Client: Which surface does this minibinder cover? Its target is a tail assembly chaperone.

Target sequence: MVEIIDLSTLSPTPVIVKIGNGEEIEEIDLTIVPARGTLLLSEATQRHGGWEKIPDDEMIPAIAAICGQANPKITAEWLETKLTRPQLAGLTQVVLAQAFRRWGDKKDDNEQEPSEKNR

Starting binder: SWTKEEVRLLVNLLESMIGSPSVPRRIKREMLKYVTENADEIMRVLGLSEGEMKEMLRKMREKI

The predicted pose of the binder on its target:
């Protein structure tokens, strides 16, 4: 009898970053971040001996590679010229948090639903 | 799925950021939570014993 099955409640929680200054504001959909996009940062961390030691000319392109898949306007040039350092740091932290959420497919006790249990 | 080298690189990144004074403590705690939630997969891919994994988590927690 019911012919419509609404699976939208099974979608991942959106994570959309709005960032920029003045009229140079962009939205970056980081709901699903390809984990392989973070490998450039991981390789640079190992090569330079620590996260703190990665130079900007390697950090910025690595973040652009990830964000550019969601919003092609987010290039290394855009990140370098349109954002402040605190904005870059904040964006980087969100990117990495979202990328690591995809390690494995193991559900954590299946408690991602709202207060109502899946039923 | 993740290769061993990819997991090794990502764990190294996470350890480095958790140990960094420039990363806010709140973010370090979220990174530790993600490692904890994925510990079974990390152990499986890297071939770590439970003792080795427990020691890794302890060291990360100390750096927060």
């Amino acid at each position: 009898m019911v012919e419509i099955i609404d699976l939208s409640t099974l979608s991942p929680t959106p994570v959309i970053v709005k960032i920029g200054n003045g009229e140079e504001i962009e939205e970056i959909d980081l709901t699903i971040v390809p984990a392989r996009g973070t490998l450039l940062l991981s390789e640079a961390t190992q090569r330079h001996g620590g996260w703190e030691k990665i130079p900007d000319d390697e950090m910025i392109p690595a973040i652009a590679a990830i964000c550019g898949q969601a919003n092609p306007k987010i290039t290394a040039e855009w990140l370098e010229t349109k954002l402040t350092r605190p904005q870059l740091a904040g964006l980087t932290q969100v990117v990495l948090a979202q990328a690591f959420r995809r390690w494995g497919d193991k559900k954590d006790d299946n408690e991602q639903e709202p207060s109502e249990k899946n039923r | 799925s993740w290769t061993k080298e990819e997991v090794r690189l990502l764990v190294n990144l996470l350890e480095s950021m958790i140990g960094s004074p420039s990363v806010p403590r709140r973010i370090k705690r979220e990174m530790l939570k993600y490692v904890t939630e994925n510990a079974d997969e990390i152990m499986r891919v890297l071939g770590l014993s439970e003792g080795e994994m427990k020691e890794m988590l302890r060291k990360m927690r100390e750096k927060i």

Consultant: It covers a largely helical surface formed by target residues A35 to E52 and Q93 to W103, where aromatic side chains mix with polar and charged ones. The 64-residue binder meets it with two helices and neighboring loops. All structures and binding effects here come from computed models of the complex, not from measurement.

Client: Each step is compared with the working design, the best so far. What does V11R, in the binder's first helix, do?

Consultant: It is strongly disfavored by the calculation. V11 has no consistent contact with the target, yet with arginine the binder cannot be placed reliably. The contacts do not explain why.

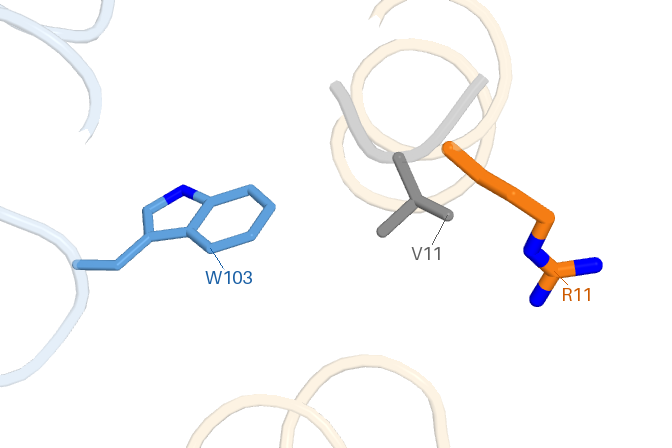
V11R overlaid on the earlier pose near target W103, with the old side chain gray, the new one orange and target residues blue. Dashes in these pictures mark polar contacts in a single prediction; some don't hold up in repeat predictions, and the text doesn't count them.

Client: And S16T, farther along that helix?

Consultant: The variant is much less likely to bind, by the model. S16 hydrogen-bonds to the backbone of target W51, and threonine leaves no dependable complex. It retains a hydroxyl, so the trouble may be its branch close to the backbone.

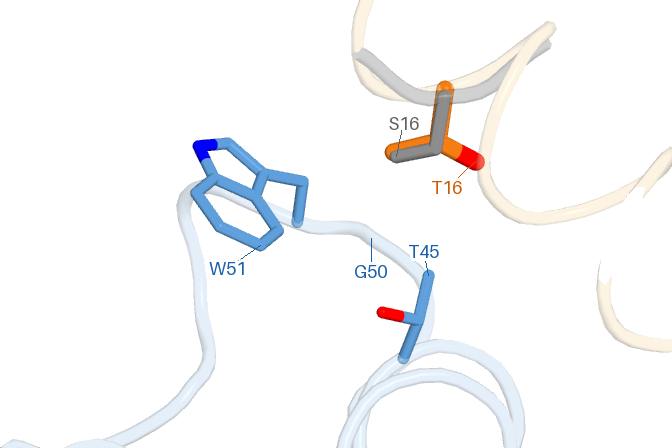
S16T overlaid on the earlier pose, with target T45, G50 and W51.

Client: What about E37S, in the second helix?

Consultant: The calculation strongly disfavors it. E37 makes no lasting target contact, so no lost interaction accounts for the uncertain placement with serine. The starting sequence remains the working design.

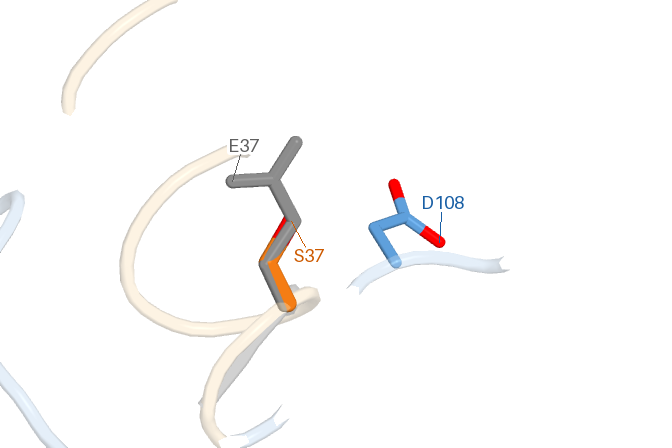
E37S overlaid on the earlier pose, with target D108.

Client: How do W2F, in the opening loop, and L10N, in the first helix, fare together?

Consultant: They are strongly favored, and both enter the working design. F2 keeps tryptophan's contacts with target A35, L39 and W103 and adds target R36. N10, like leucine, rests against target F100 and W103. Elsewhere, binder M17 reaches target Q93, binder M31 meets target A97, and binder E41 hydrogen-bonds to target W103. The smaller ring may let the binder settle more closely, but neither substitution can be credited alone.

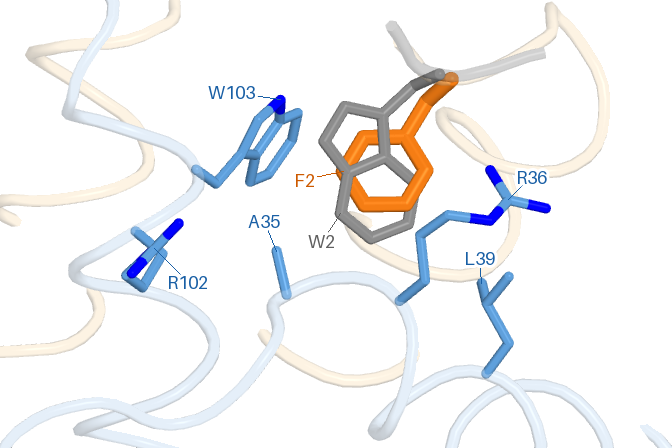
W2F with target A35, R36, L39, R102 and W103.

Client: What happens with F2H?

Consultant: Binding becomes far less likely, by the model. Phenylalanine lies against target A35, R36, L39 and W103, while histidine yields no reliable arrangement. Its smaller, more polar ring probably suits this largely nonpolar patch poorly.

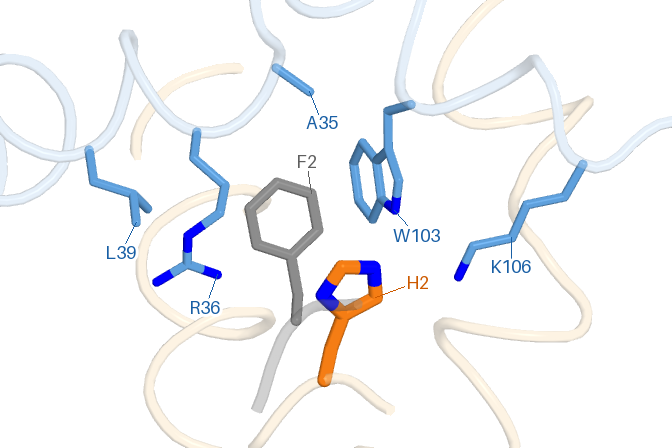
F2H overlaid on the earlier pose, with target A35, R36, L39 and W103.

Client: And L13D with E30I, one in each helix?

Consultant: The pair is heavily disfavored, and the binder's position becomes uncertain. L13 nestles among target L41, S42, T45, W51, L96 and F100, whereas binder E30 only grazes target A97. Burying aspartate's charge is the likelier cause, though the substitutions are not separated.

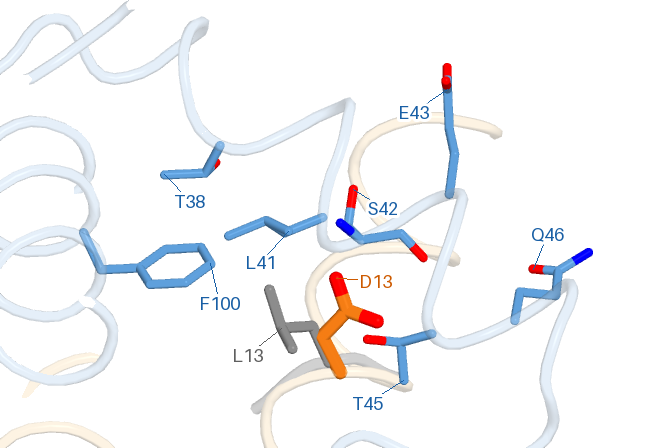
L13D overlaid on the earlier pose, with target L41, S42, T45 and F100.

Client: What does E6Y do in the first helix?

Consultant: It makes the design much less likely to bind, by the model. E6 forms a salt bridge with target R36 and leans on target L39. Tyrosine removes the charge and adds bulk, and either could explain why no trustworthy complex emerges.

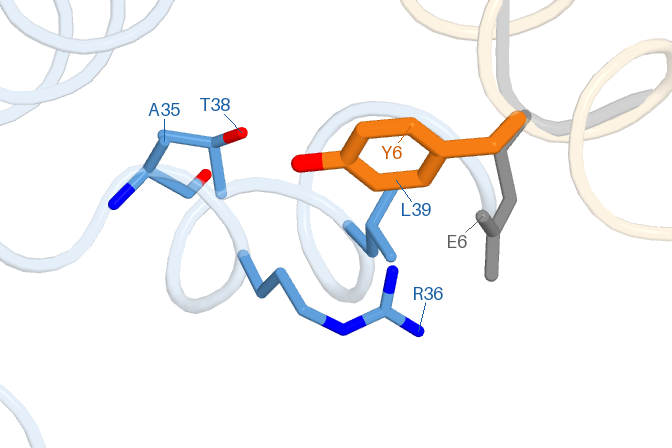
E6Y overlaid on the earlier pose, with target R36 and L39.

Client: Back in the second helix, what about E37R?

Consultant: The calculation favors it, and it is carried forward. Where glutamate had no regular partner, arginine hydrogen-bonds to the backbone of target R101. Binder N38 also gains bonds to the backbone of target W103 and G104. Arginine's long hydrogen-bond donor plausibly reaches a carbonyl that serine cannot reach and glutamate cannot satisfy.

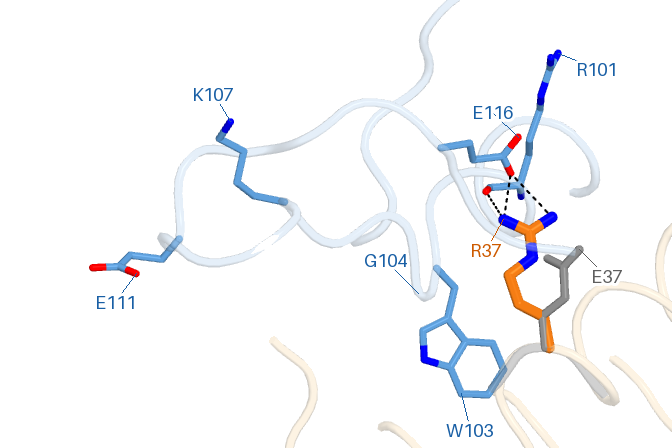
E37R with target R101, W103 and G104.

Client: How does F2W fare alongside I27F, in the second helix?

Consultant: The combination is strongly disfavored. F2 fits against target A35, R36, L39 and W103, and binder I27 just brushes target Q93. Enlarging both leaves the docking unresolved. Crowding is possible, but the starting design accommodates W2, so tryptophan alone may not be responsible.

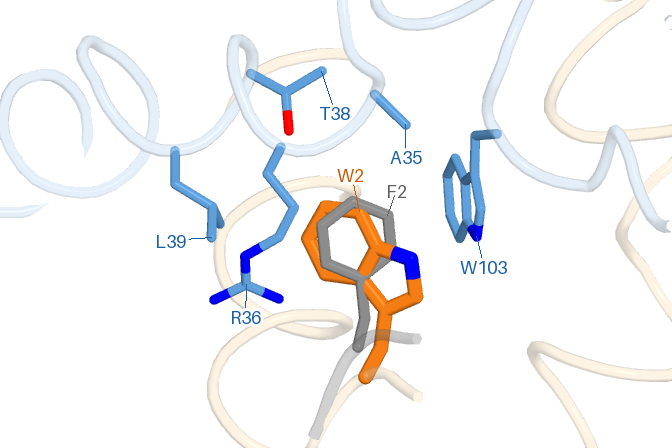
F2W overlaid on the earlier pose, with target A35, R36, L39 and W103.

Client: And L14D, in the first helix?

Consultant: By the model, that variant is far less likely to bind. L14 covers target F100 and W103, and aspartate gives no credible placement. A carboxylate would presumably shed water against those rings with little compensation.

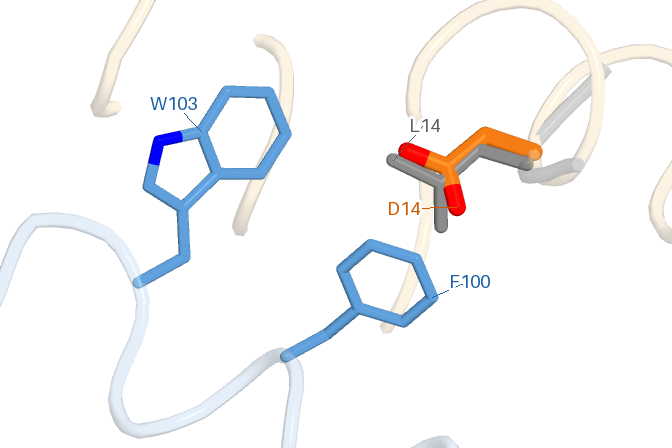
L14D overlaid on the earlier pose, with target F100 and W103.

Client: What about N10R with L13R, in the same helix?

Consultant: The calculation disfavors them heavily and finds no convincing complex. In the working design, N10 hydrogen-bonds to target T38 and touches target F100 and W103, while binder L13 sits against target W51, L96 and F100, among others. Two long, charged side chains probably fit poorly there, though their separate effects are unknown.

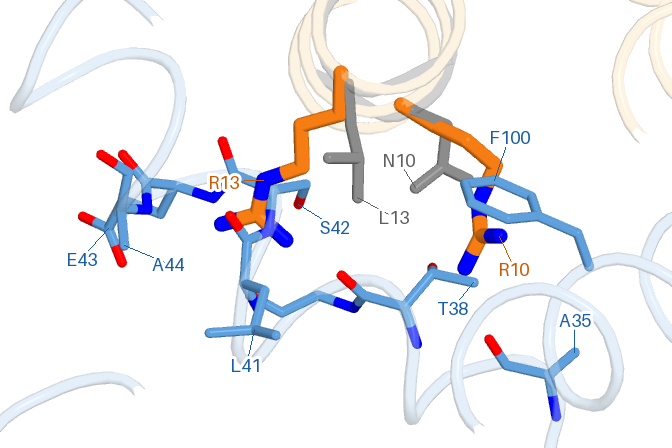
N10R and L13R overlaid on the earlier pose, with target T38, L39, S42 and F100.

Client: What does F2M do?

Consultant: It is strongly disfavored. Methionine keeps target W103 but loses target A35, R36 and L39. Binder S1 and E6 also lose their hydrogen bond and salt bridge to target R36, and a new bond from binder R37 to the target W103 backbone does not compensate. The phenyl ring seems to hold this end of the binder in place.

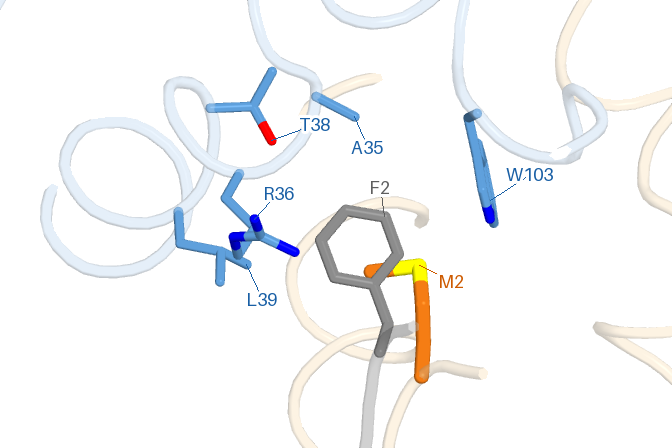
F2M with target A35, R36, L39 and W103.

Client: And L13E on its own?

Consultant: Binding is much less likely, by the model. Leucine's packing against target S42, T45, W51, L96 and F100 gives way to an uncertain placement. This isolated substitution supports the inference that the site resists charge, as the aspartate and arginine variants suggest.

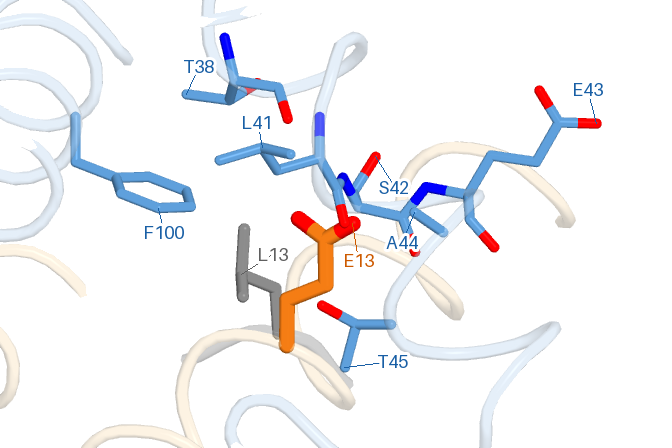
L13E overlaid on the earlier pose, with target S42, T45 and F100.

Client: What about S20N, in the loop between the helices?

Consultant: The calculation strongly disfavors it. S20 touches and hydrogen-bonds to target E52, and with asparagine no dependable docking appears. An amide can also donate hydrogen bonds, so serine's short reach may be what matters.

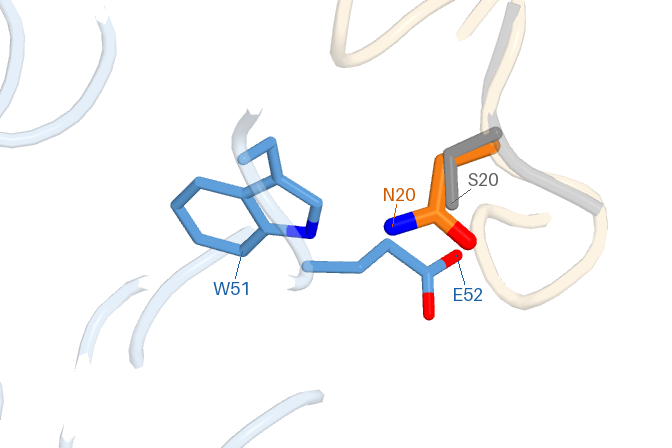
S20N overlaid on the earlier pose, with target W51 and E52.

Client: How does N10M fare?

Consultant: It is more likely to bind, by the model, and joins the working design. Methionine gives up the hydrogen bond to target T38, keeps target F100 and W103, and picks up target L39, which binder F2 releases. A flexible, nonpolar chain apparently fills this hydrophobic space better than a short amide.

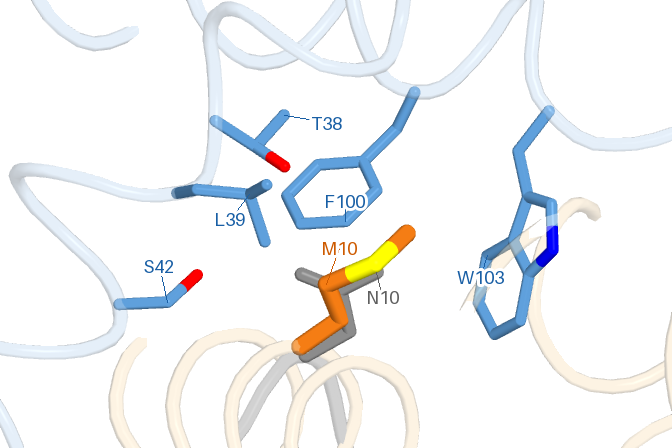
N10M with target T38, L39, F100 and W103.

Client: And M31L with Y34A, both in the second helix?

Consultant: The pair is favored by the calculation, and both are kept. L31 retains target A97 and F100 but loses target L96. Binder A34 retains target F100, without tyrosine's contacts to target A97 and R101. Binder R37 gains a hydrogen bond to the target F100 backbone. Less bulk may let the helix sit closer, although the credit cannot be divided.

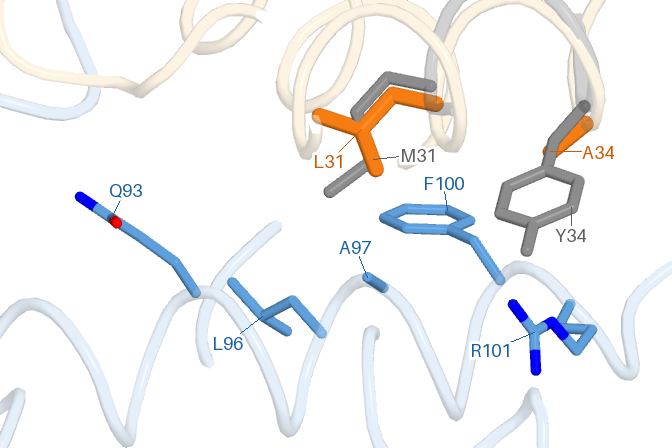
M31L and Y34A with target L96, A97, F100 and R101.

Client: What does F2P do?

Consultant: It is heavily disfavored. Phenylalanine meets target A35, R36 and W103, but proline keeps only the last, and the binder shifts. Binder S16 and M17 find new contacts, while binder M10, L13 and L14 lose target L39, F100 and W103, respectively. Losing the ring, or constraining the backbone, seems to unseat the first helix.

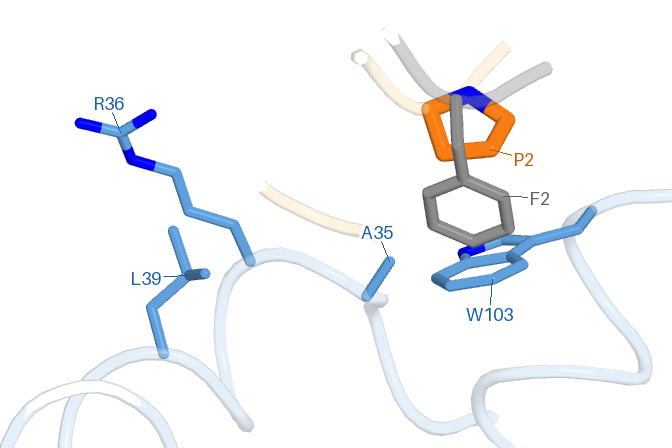
F2P with target A35, R36, L39 and W103.

Client: And E6D with S16N, in the first helix?

Consultant: The variant is about as likely to bind, by the model, so the working design stays. D6 still touches target L39 but loses the salt bridge to target R36. Binder N16 preserves the bond to the target W51 backbone and adds packing against target T45 and G50. Elsewhere, binder I27 gains target A97, while binder L13 and S20 lose packing on target W51 and E52, respectively. Gains and losses may cancel.

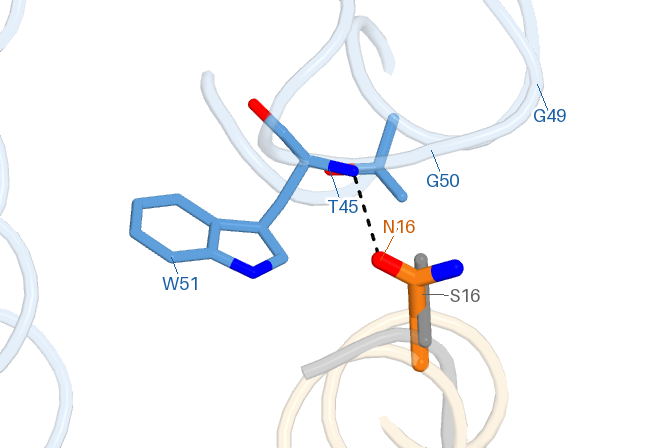
S16N with target T45, G50 and W51.

Client: Which design comes out best overall?

Consultant: The one carrying W2F, L10M, M31L, Y34A and E37R. The calculation strongly favors it over the start and predicts its interface with confidence.

Final binder: SFTKEEVRLMVNLLESMIGSPSVPRRIKRELLKAVTRNADEIMRVLGLSEGEMKEMLRKMREKI

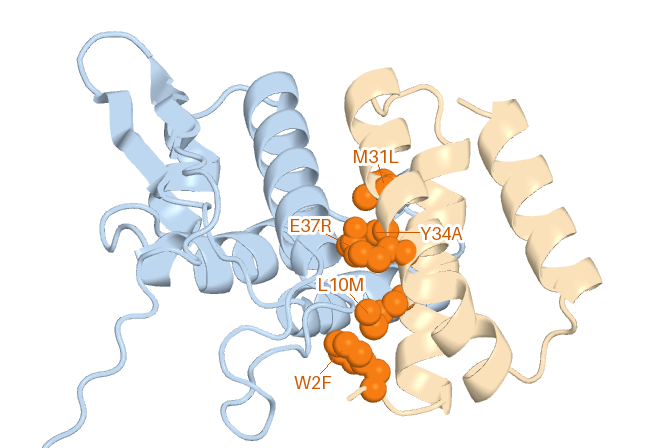
The final complex, with the target pale blue, the binder pale orange and side chains that differ from the start as orange spheres.

Client: So what does this target want from a binder?

Consultant: The predictions favor a nonpolar core, with binder M10, L13, L14 and M17 covering target L39, W51, L96, F100 and W103. At binder position 2, they favor phenylalanine against target A35, R36 and W103. In the second helix, they favor leucine at 31 paired with alanine at 34, and a long donor, arginine, at 37, which joins binder N38 in bonding to the target backbone.

At the polar edges, they favor serine at binder position 20 for target E52, and a side chain at binder position 16 that bonds to the target W51 backbone without threonine's early branch. Binder E6 pairs with target R36, though that bridge appears dispensable when D6 comes with N16. The predictions argue against charge at binder positions 13 and 14, tyrosine at 6, and histidine, methionine or proline at 2. They also disfavor V11R and E37S, so a position without target contacts is not automatically free to change.